The target is a BolA-like protein from the yeast family Saccharomycetaceae. Its binding site is a mostly helical surface, rich in lysine and arginine, with an adjoining loop and strand.

Target sequence: MPSEQSIEQKIKSELPQVYNVIVTDISAGCGQSFDVVVVSNEFESKNKLQRSRLINKILKEDIAQIHAFSCKCYTEAEWSKIVI

Starting design, an 80-residue minibinder: SQEEEREVDEAVEETVDEIADLAEKKGDKDGAVNFAMVVLELFRDNRLEVRKLKKALLRYMRGLPIFTKADIRKIERVNQ

Here is the predicted structure of the unmutated complex.
Amino acid sequence: MPSEQSIEQKIKSELPQVYNVIVTDISAGCGQSFDVVVVSNEFESKNKLQRSRLINKILKEDIAQIHAFSCKCYTEAEWSKIVI
Amino acid sequence: SQEEEREVDEAVEETVDEIADLAEKKGDKDGAVNFAMVVLELFRDNRLEVRKLKKALLRYMRGLPIFTKADIRKIERVNQ
């Protein structure tokens, strides 16, 4: 079963230069729904679709097991503008 | 615009390949349908992407007996 930790570790393993990964189980810890934020400058050359494709491919087997999933992908510059 | 359309086509093709891998290589038909529904929801803000992905998915799924009528209906209902 996917968890906050297992999803985070898989992303960090596949994207070792990632700046930050935030995984939140929004199903009250039941492992059924996750919001994911990934911050990496690897996204600078990628549009929204390309960013989603990368994450969906990394997490394909996890997404297949859960009820709902969202992912927001940012560069470090984009992320800095969102954090207040 | 022509570059954006090519990128959408590539994304659609890759998504169908991932679904086929789950269904055929991993033997996880229910996971494949679930992955497809989640990805379609992620595309919901772009009608062209959703329409192209749905078309490609339905063509793929209808060609294989592993996918039931209920599976097909789940995909048809996403976002329209």

On the target, N47, L49 and Q50 mark one end of the site, the basic R53, K57 and K60 run along the middle, and I63, A64 and F69 form a nonpolar patch beyond them. The binder's first helix lays acidic side chains along the basic stretch, while its second helix meets the nonpolar patch and target L49. All structures and binding changes described here are computed predictions, not experimental observations.

## Position 7

The variant with E to I at position 7 is predicted to behave much like the starting design. In the first helix, binder E7 hydrogen-bonds to target N47, whereas isoleucine rests against target Q50. Salt bridges shift as well: binder E18 turns from target K60 to R53, and binder E14 loses target K57. These exchanges appear to balance, and the start remains the working design.

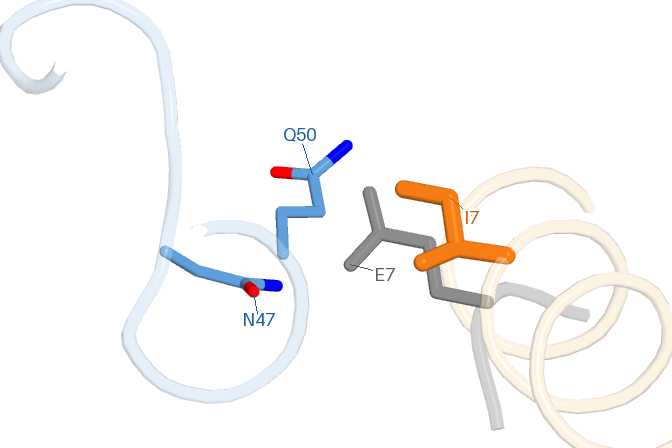
E to I at position 7 beside target N47 and Q50, with the old side chain in gray, the new one in orange and target residues in blue. Each close-up shows one of several predicted models, with close polar atoms joined by dashes; the text counts only contacts that most of the models share.

## Position 38

Modeling suggests that, with V to N at position 38, the binder retains its affinity. This second-helix valine lies against target I63 and F69. Asparagine still touches I63 and hydrogen-bonds to the backbone of both residues, which may offset the cost of burying a polar amide. The substitution is not kept.

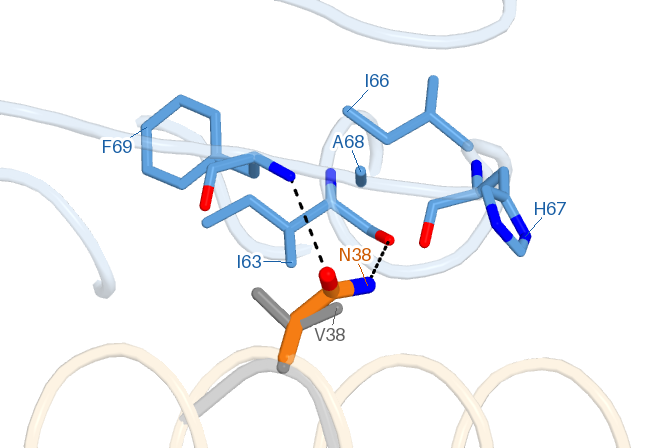
V to N at position 38, with target I63, I66, H67, A68 and F69.

## Position 31

The substitution is G to F at position 31, and the predicted hold on the target is far looser. Binder G31, in the second helix, only grazes target A64, and the variant cannot be placed with confidence. Glycine probably allows a close approach that leaves no room for a ring.

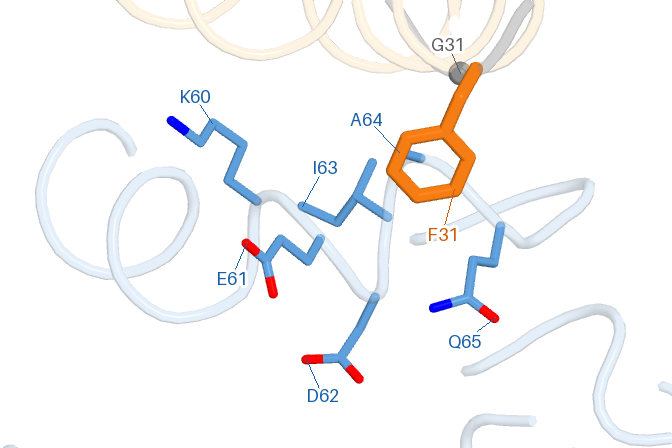
G to F at position 31, laid onto the earlier design's pose, with target K60 through Q65.

## Position 35, arginine

The variant with R in place of F at position 35 is predicted to be a severely compromised binder. From the second helix, binder F35 nestles against target N56, K60 and I63. No reliable arrangement emerges for arginine, but it would remove the aromatic surface and bring a positive charge near target K60, both plausible penalties.

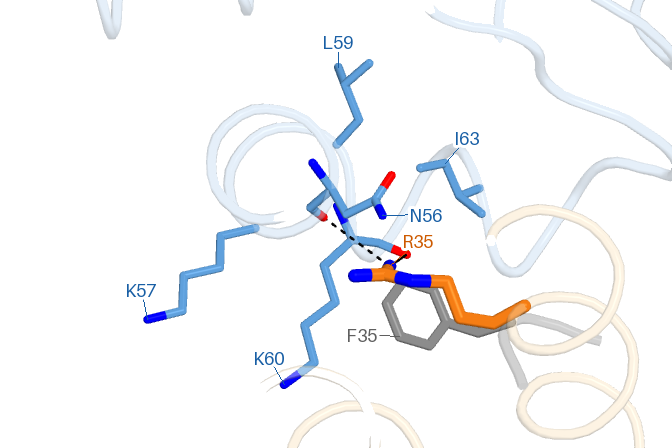
F to R at position 35, with target N56, K57, L59, K60 and I63.

## Position 11

With A to Y at position 11, modeling suggests that affinity stays about the same. Tyrosine keeps the first-helix alanine's contacts with target L49 and R53 and adds a hydrogen bond to target N56. There seems to be room for a large side chain, but the added contact brings no clear benefit, so alanine stays.

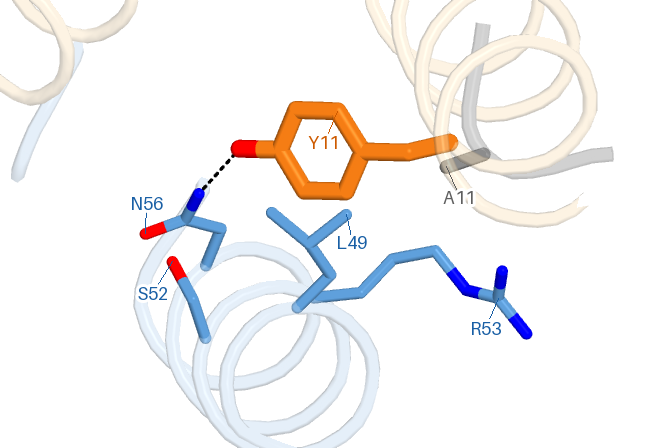
A to Y at position 11, with target L49, S52, R53 and N56.

## Positions 34 and 35

The substitutions are N to V at position 34 and F to S at position 35, and the computed hold is much looser. Binder N34 hydrogen-bonds to the target backbone at I63, A64 and I66, which a valine side chain cannot do, and serine lacks the bulk of binder F35. The variant's placement is uncertain, and the loss cannot be assigned to either substitution alone.

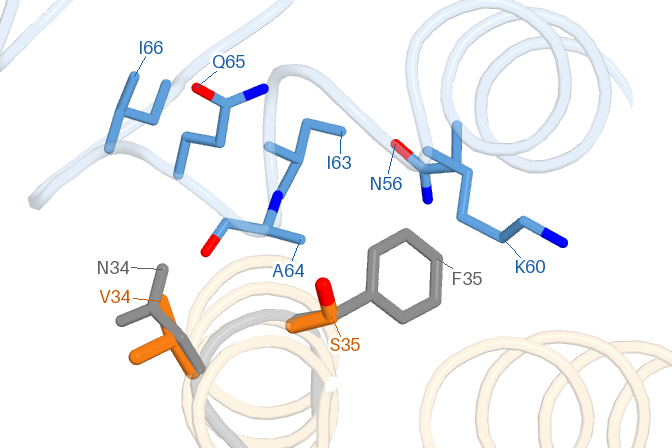
N to V at position 34 and F to S at position 35, laid onto the earlier design's pose, with target N56, K60, I63, A64 and I66.

## Position 35, glutamate

The variant with F to E at position 35 behaves in the model as a far weaker binder. An acid might seem a match for target K60, yet no dependable complex results. Since both charges fare badly here, the likely common cause is loss of the ring against target I63 and the aliphatic part of K60.

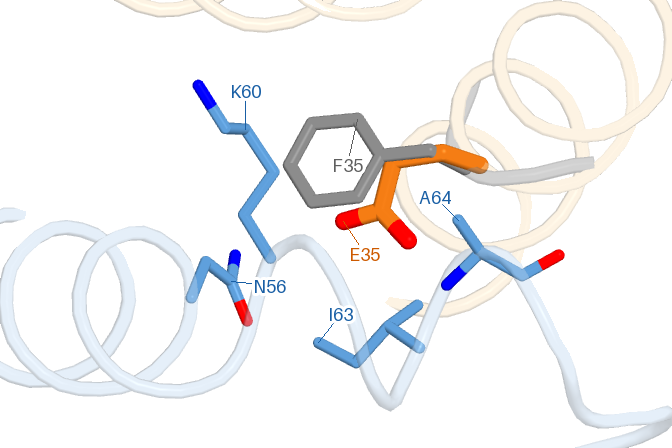
F to E at position 35, laid onto the earlier design's pose, with target N56, K60, I63 and A64.

## Position 35, tyrosine

Modeling suggests that, with F to Y at position 35, the binder gains affinity. The ring stays against target K60 and I63 but leaves N56, and binder E7 picks up a hydrogen bond to target Q50. Tyrosine preserves the aromatic packing, and its hydroxyl may suit the polar surroundings, though the contacts do not clearly explain the gain. This variant becomes the working design.

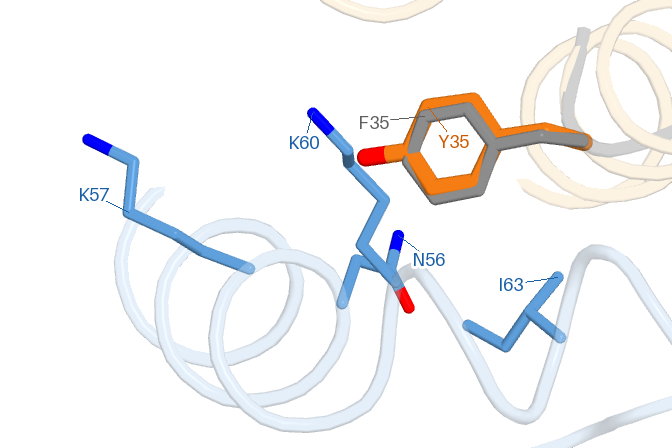
F to Y at position 35, with target N56, K57, K60 and I63.

## Positions 7 and 10

The substitutions are E to R at position 7 and E to D at position 10, and the predicted hold is looser. Binder E7 hydrogen-bonds to target N47 and Q50, while binder E10 just reaches target R53. The new contacts are uncertain. Adding a positive charge and shortening an acid could each weaken attraction to this basic surface, and neither is kept.

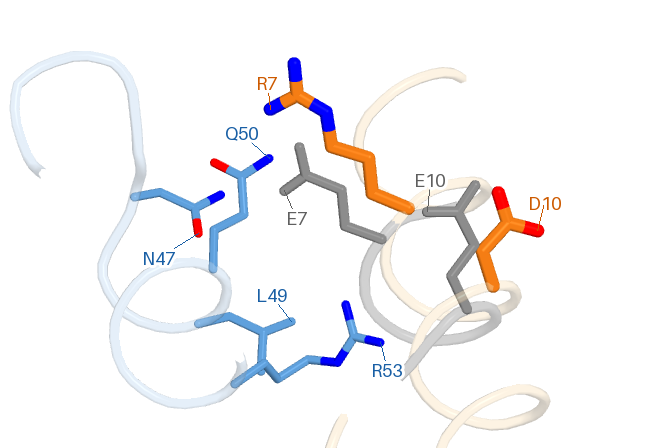
E to R at position 7 and E to D at position 10, with target N47, L49, Q50 and R53.

## Position 14

The variant with E to Y at position 14 is predicted to be a compromised binder. In the first helix, binder E14 forms salt bridges with target R53 and K57. The model settles on no trustworthy position for the variant, but a neutral ring presumably cannot make up for that charge pairing.

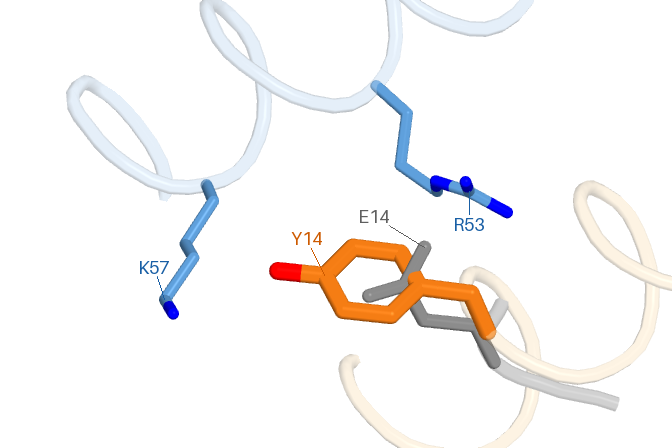
E to Y at position 14, with target R53 and K57.

## Positions 14 and 18

With E to K at position 14 and E to F at position 18, modeling suggests a large loss of affinity. Together they remove the salt bridges from binder E14 to target R53 and K57, and from binder E18 to target K60. The new lysine may also be repelled, although the bound geometry is unresolved and each substitution's share is unknown.

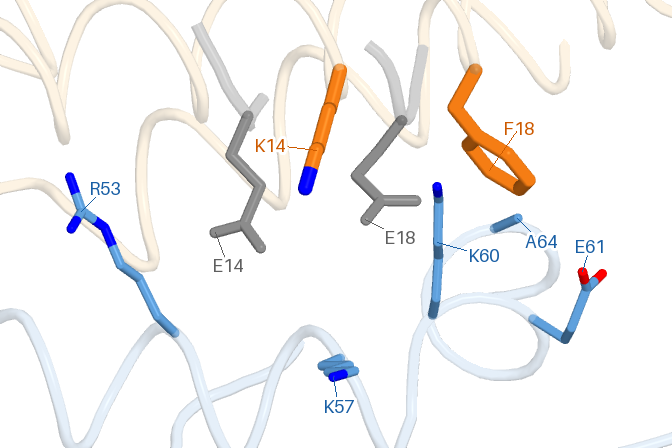
E to K at position 14 and E to F at position 18, with target R53, K57, K60, E61 and A64.

## Positions 7 and 21

The substitutions are E to I at position 7 and D to W at position 21, and the predicted hold is far tighter. Binder I7 exchanges hydrogen bonds for packing against target Q50. Farther along the first helix, binder W21 gives up the aspartate's salt bridge to target K60 and lies across K60 and E61, whose long side chains offer nonpolar surface.

Elsewhere, binder E18 moves its salt bridge from target K60 to R53, binder Y35 hydrogen-bonds to that arginine, and binder F43 settles against target L49. Binder L22 and the like-charged K26 both draw away from target K60. Isoleucine alone makes little difference in the starting design, which points toward tryptophan, but W21 is not tested alone and the two may cooperate. Both enter the working design.

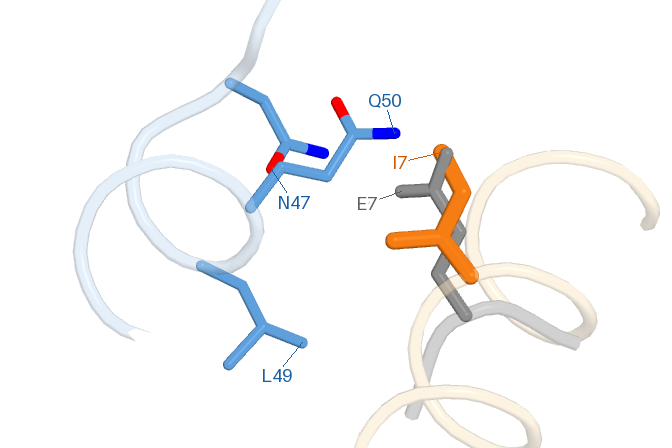
E to I at position 7, with target N47, L49 and Q50.

## Position 34

The variant with N to D at position 34 is predicted to bind about as well as the working design. Aspartate loses the hydrogen bonds to the target backbone at I63, A64 and I66, and only brushes the latter two. Those bonds therefore seem less important than they look, which hints that losing the ring is the larger problem in the earlier variant at positions 34 and 35. Asparagine stays.

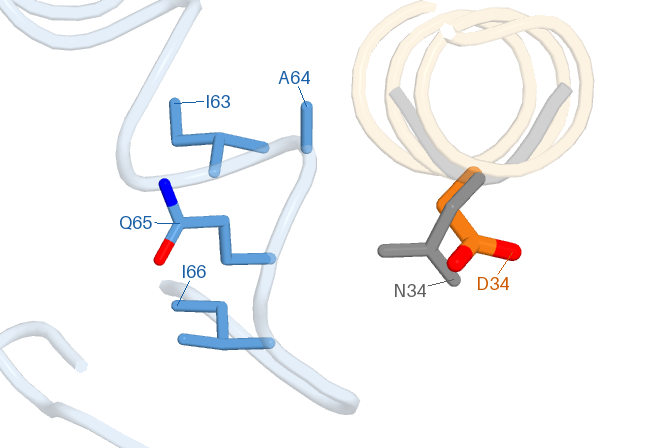
N to D at position 34, with target I63, A64, Q65 and I66.

## Position 43

Modeling suggests that, with F to Q at position 43, the binder loses much of its affinity. Binder F43, in the second helix, covers target L49. The variant has no convincing bound arrangement, and a flexible polar amide is probably a poor partner for that leucine.

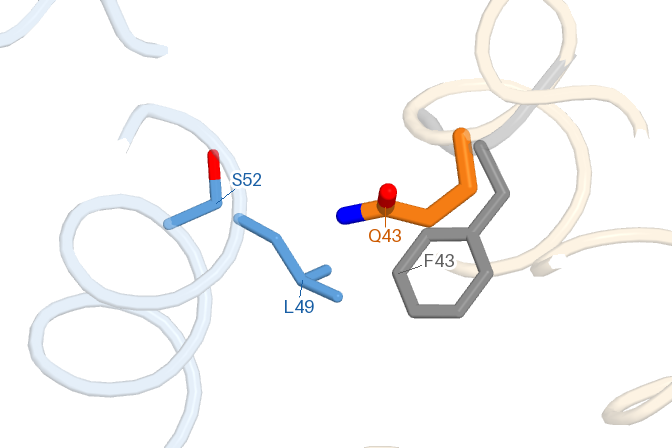
F to Q at position 43, laid onto the earlier design's pose, with target L49 and S52.

## Position 15

The substitution is T to K at position 15, and the computed hold is far looser. Binder T15, in the first helix, makes only glancing contact with target R53. Where lysine would sit is unclear, but its length and positive charge could bring both crowding and repulsion.

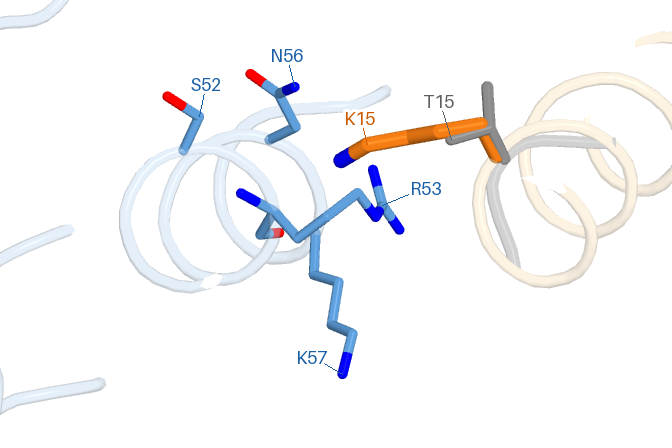
T to K at position 15, laid onto the earlier design's pose, with target S52, R53, N56 and K57.

## Position 42

The variant with L to Q at position 42 is predicted to be an improved binder. The second-helix leucine scarcely reaches target N56 and F69, whereas glutamine hydrogen-bonds to N56. Binder F43 also gains contact with target S52, although binder E14 loses its salt bridge to target K57. Pairing one amide with another plausibly accounts for the gain, and Q42 is carried forward.

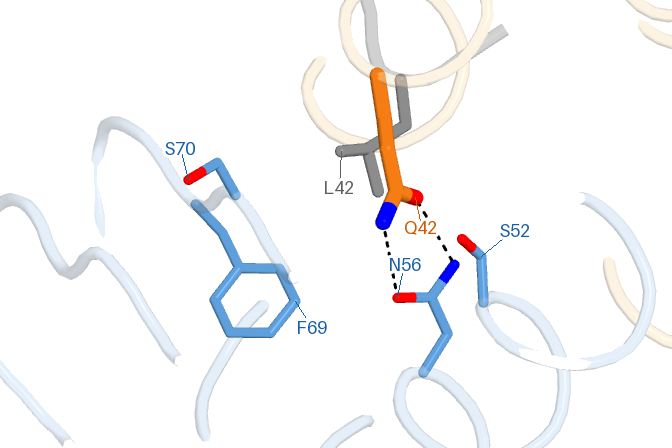
L to Q at position 42, with target S52, N56, F69 and S70.

## Position 49

With E to F at position 49, modeling suggests that the binder gains affinity. The third-helix glutamate only skirts target L49, while phenylalanine packs against it, probably a better match for a hydrophobic side chain. Binder V38 also gains contact with target H67 and A68, and binder Q42 with target F69. The substitution is kept.

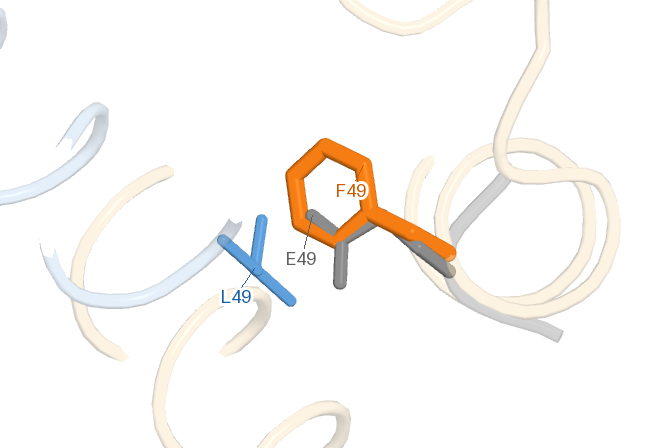
E to F at binder position 49, with target L49.

## The final design and what the target favors

The best design overall carries I7, W21, Y35, Q42 and F49. It is predicted to bind far better than the start, with a confidently modeled interface.

Final sequence: SQEEERIVDEAVEETVDEIAWLAEKKGDKDGAVNYAMVVLEQFRDNRLFVRKLKKALLRYMRGLPIFTKADIRKIERVNQ

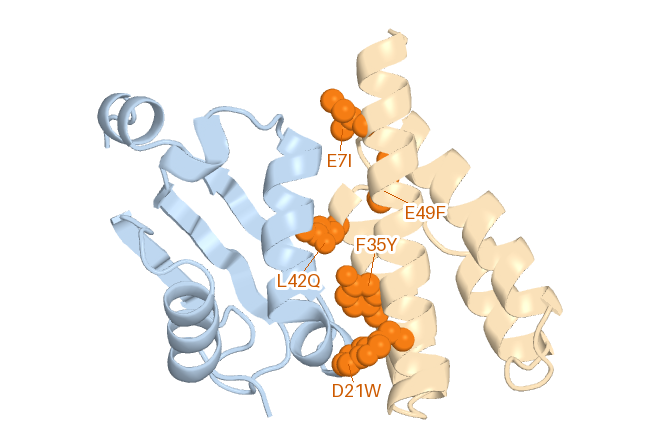
The final complex, with the target in pale blue, the binder in pale orange and side chains that differ from the start as orange spheres.

The predictions favor aromatic packing at both ends of the site. At one end, binder position 35 needs a ring against target K60 and I63, with tyrosine the best of those tried, and binder W21, favored together with I7, covers target K60 and E61. At the other, binder F43 and F49 meet target L49. Between them, the models favor a glutamine at binder position 42 for target N56 and acids at binder positions 14 and 18 for the basic stretch, with the more direct evidence for 14.

Binder positions 7, 11, 34 and 38 tolerate the single substitutions tried, without predicted gain. The predictions argue against bulk at binder position 31, charge at 35, a polar replacement for the ring at 43, and new positive charges on the face of the first helix that meets target R53 and K57.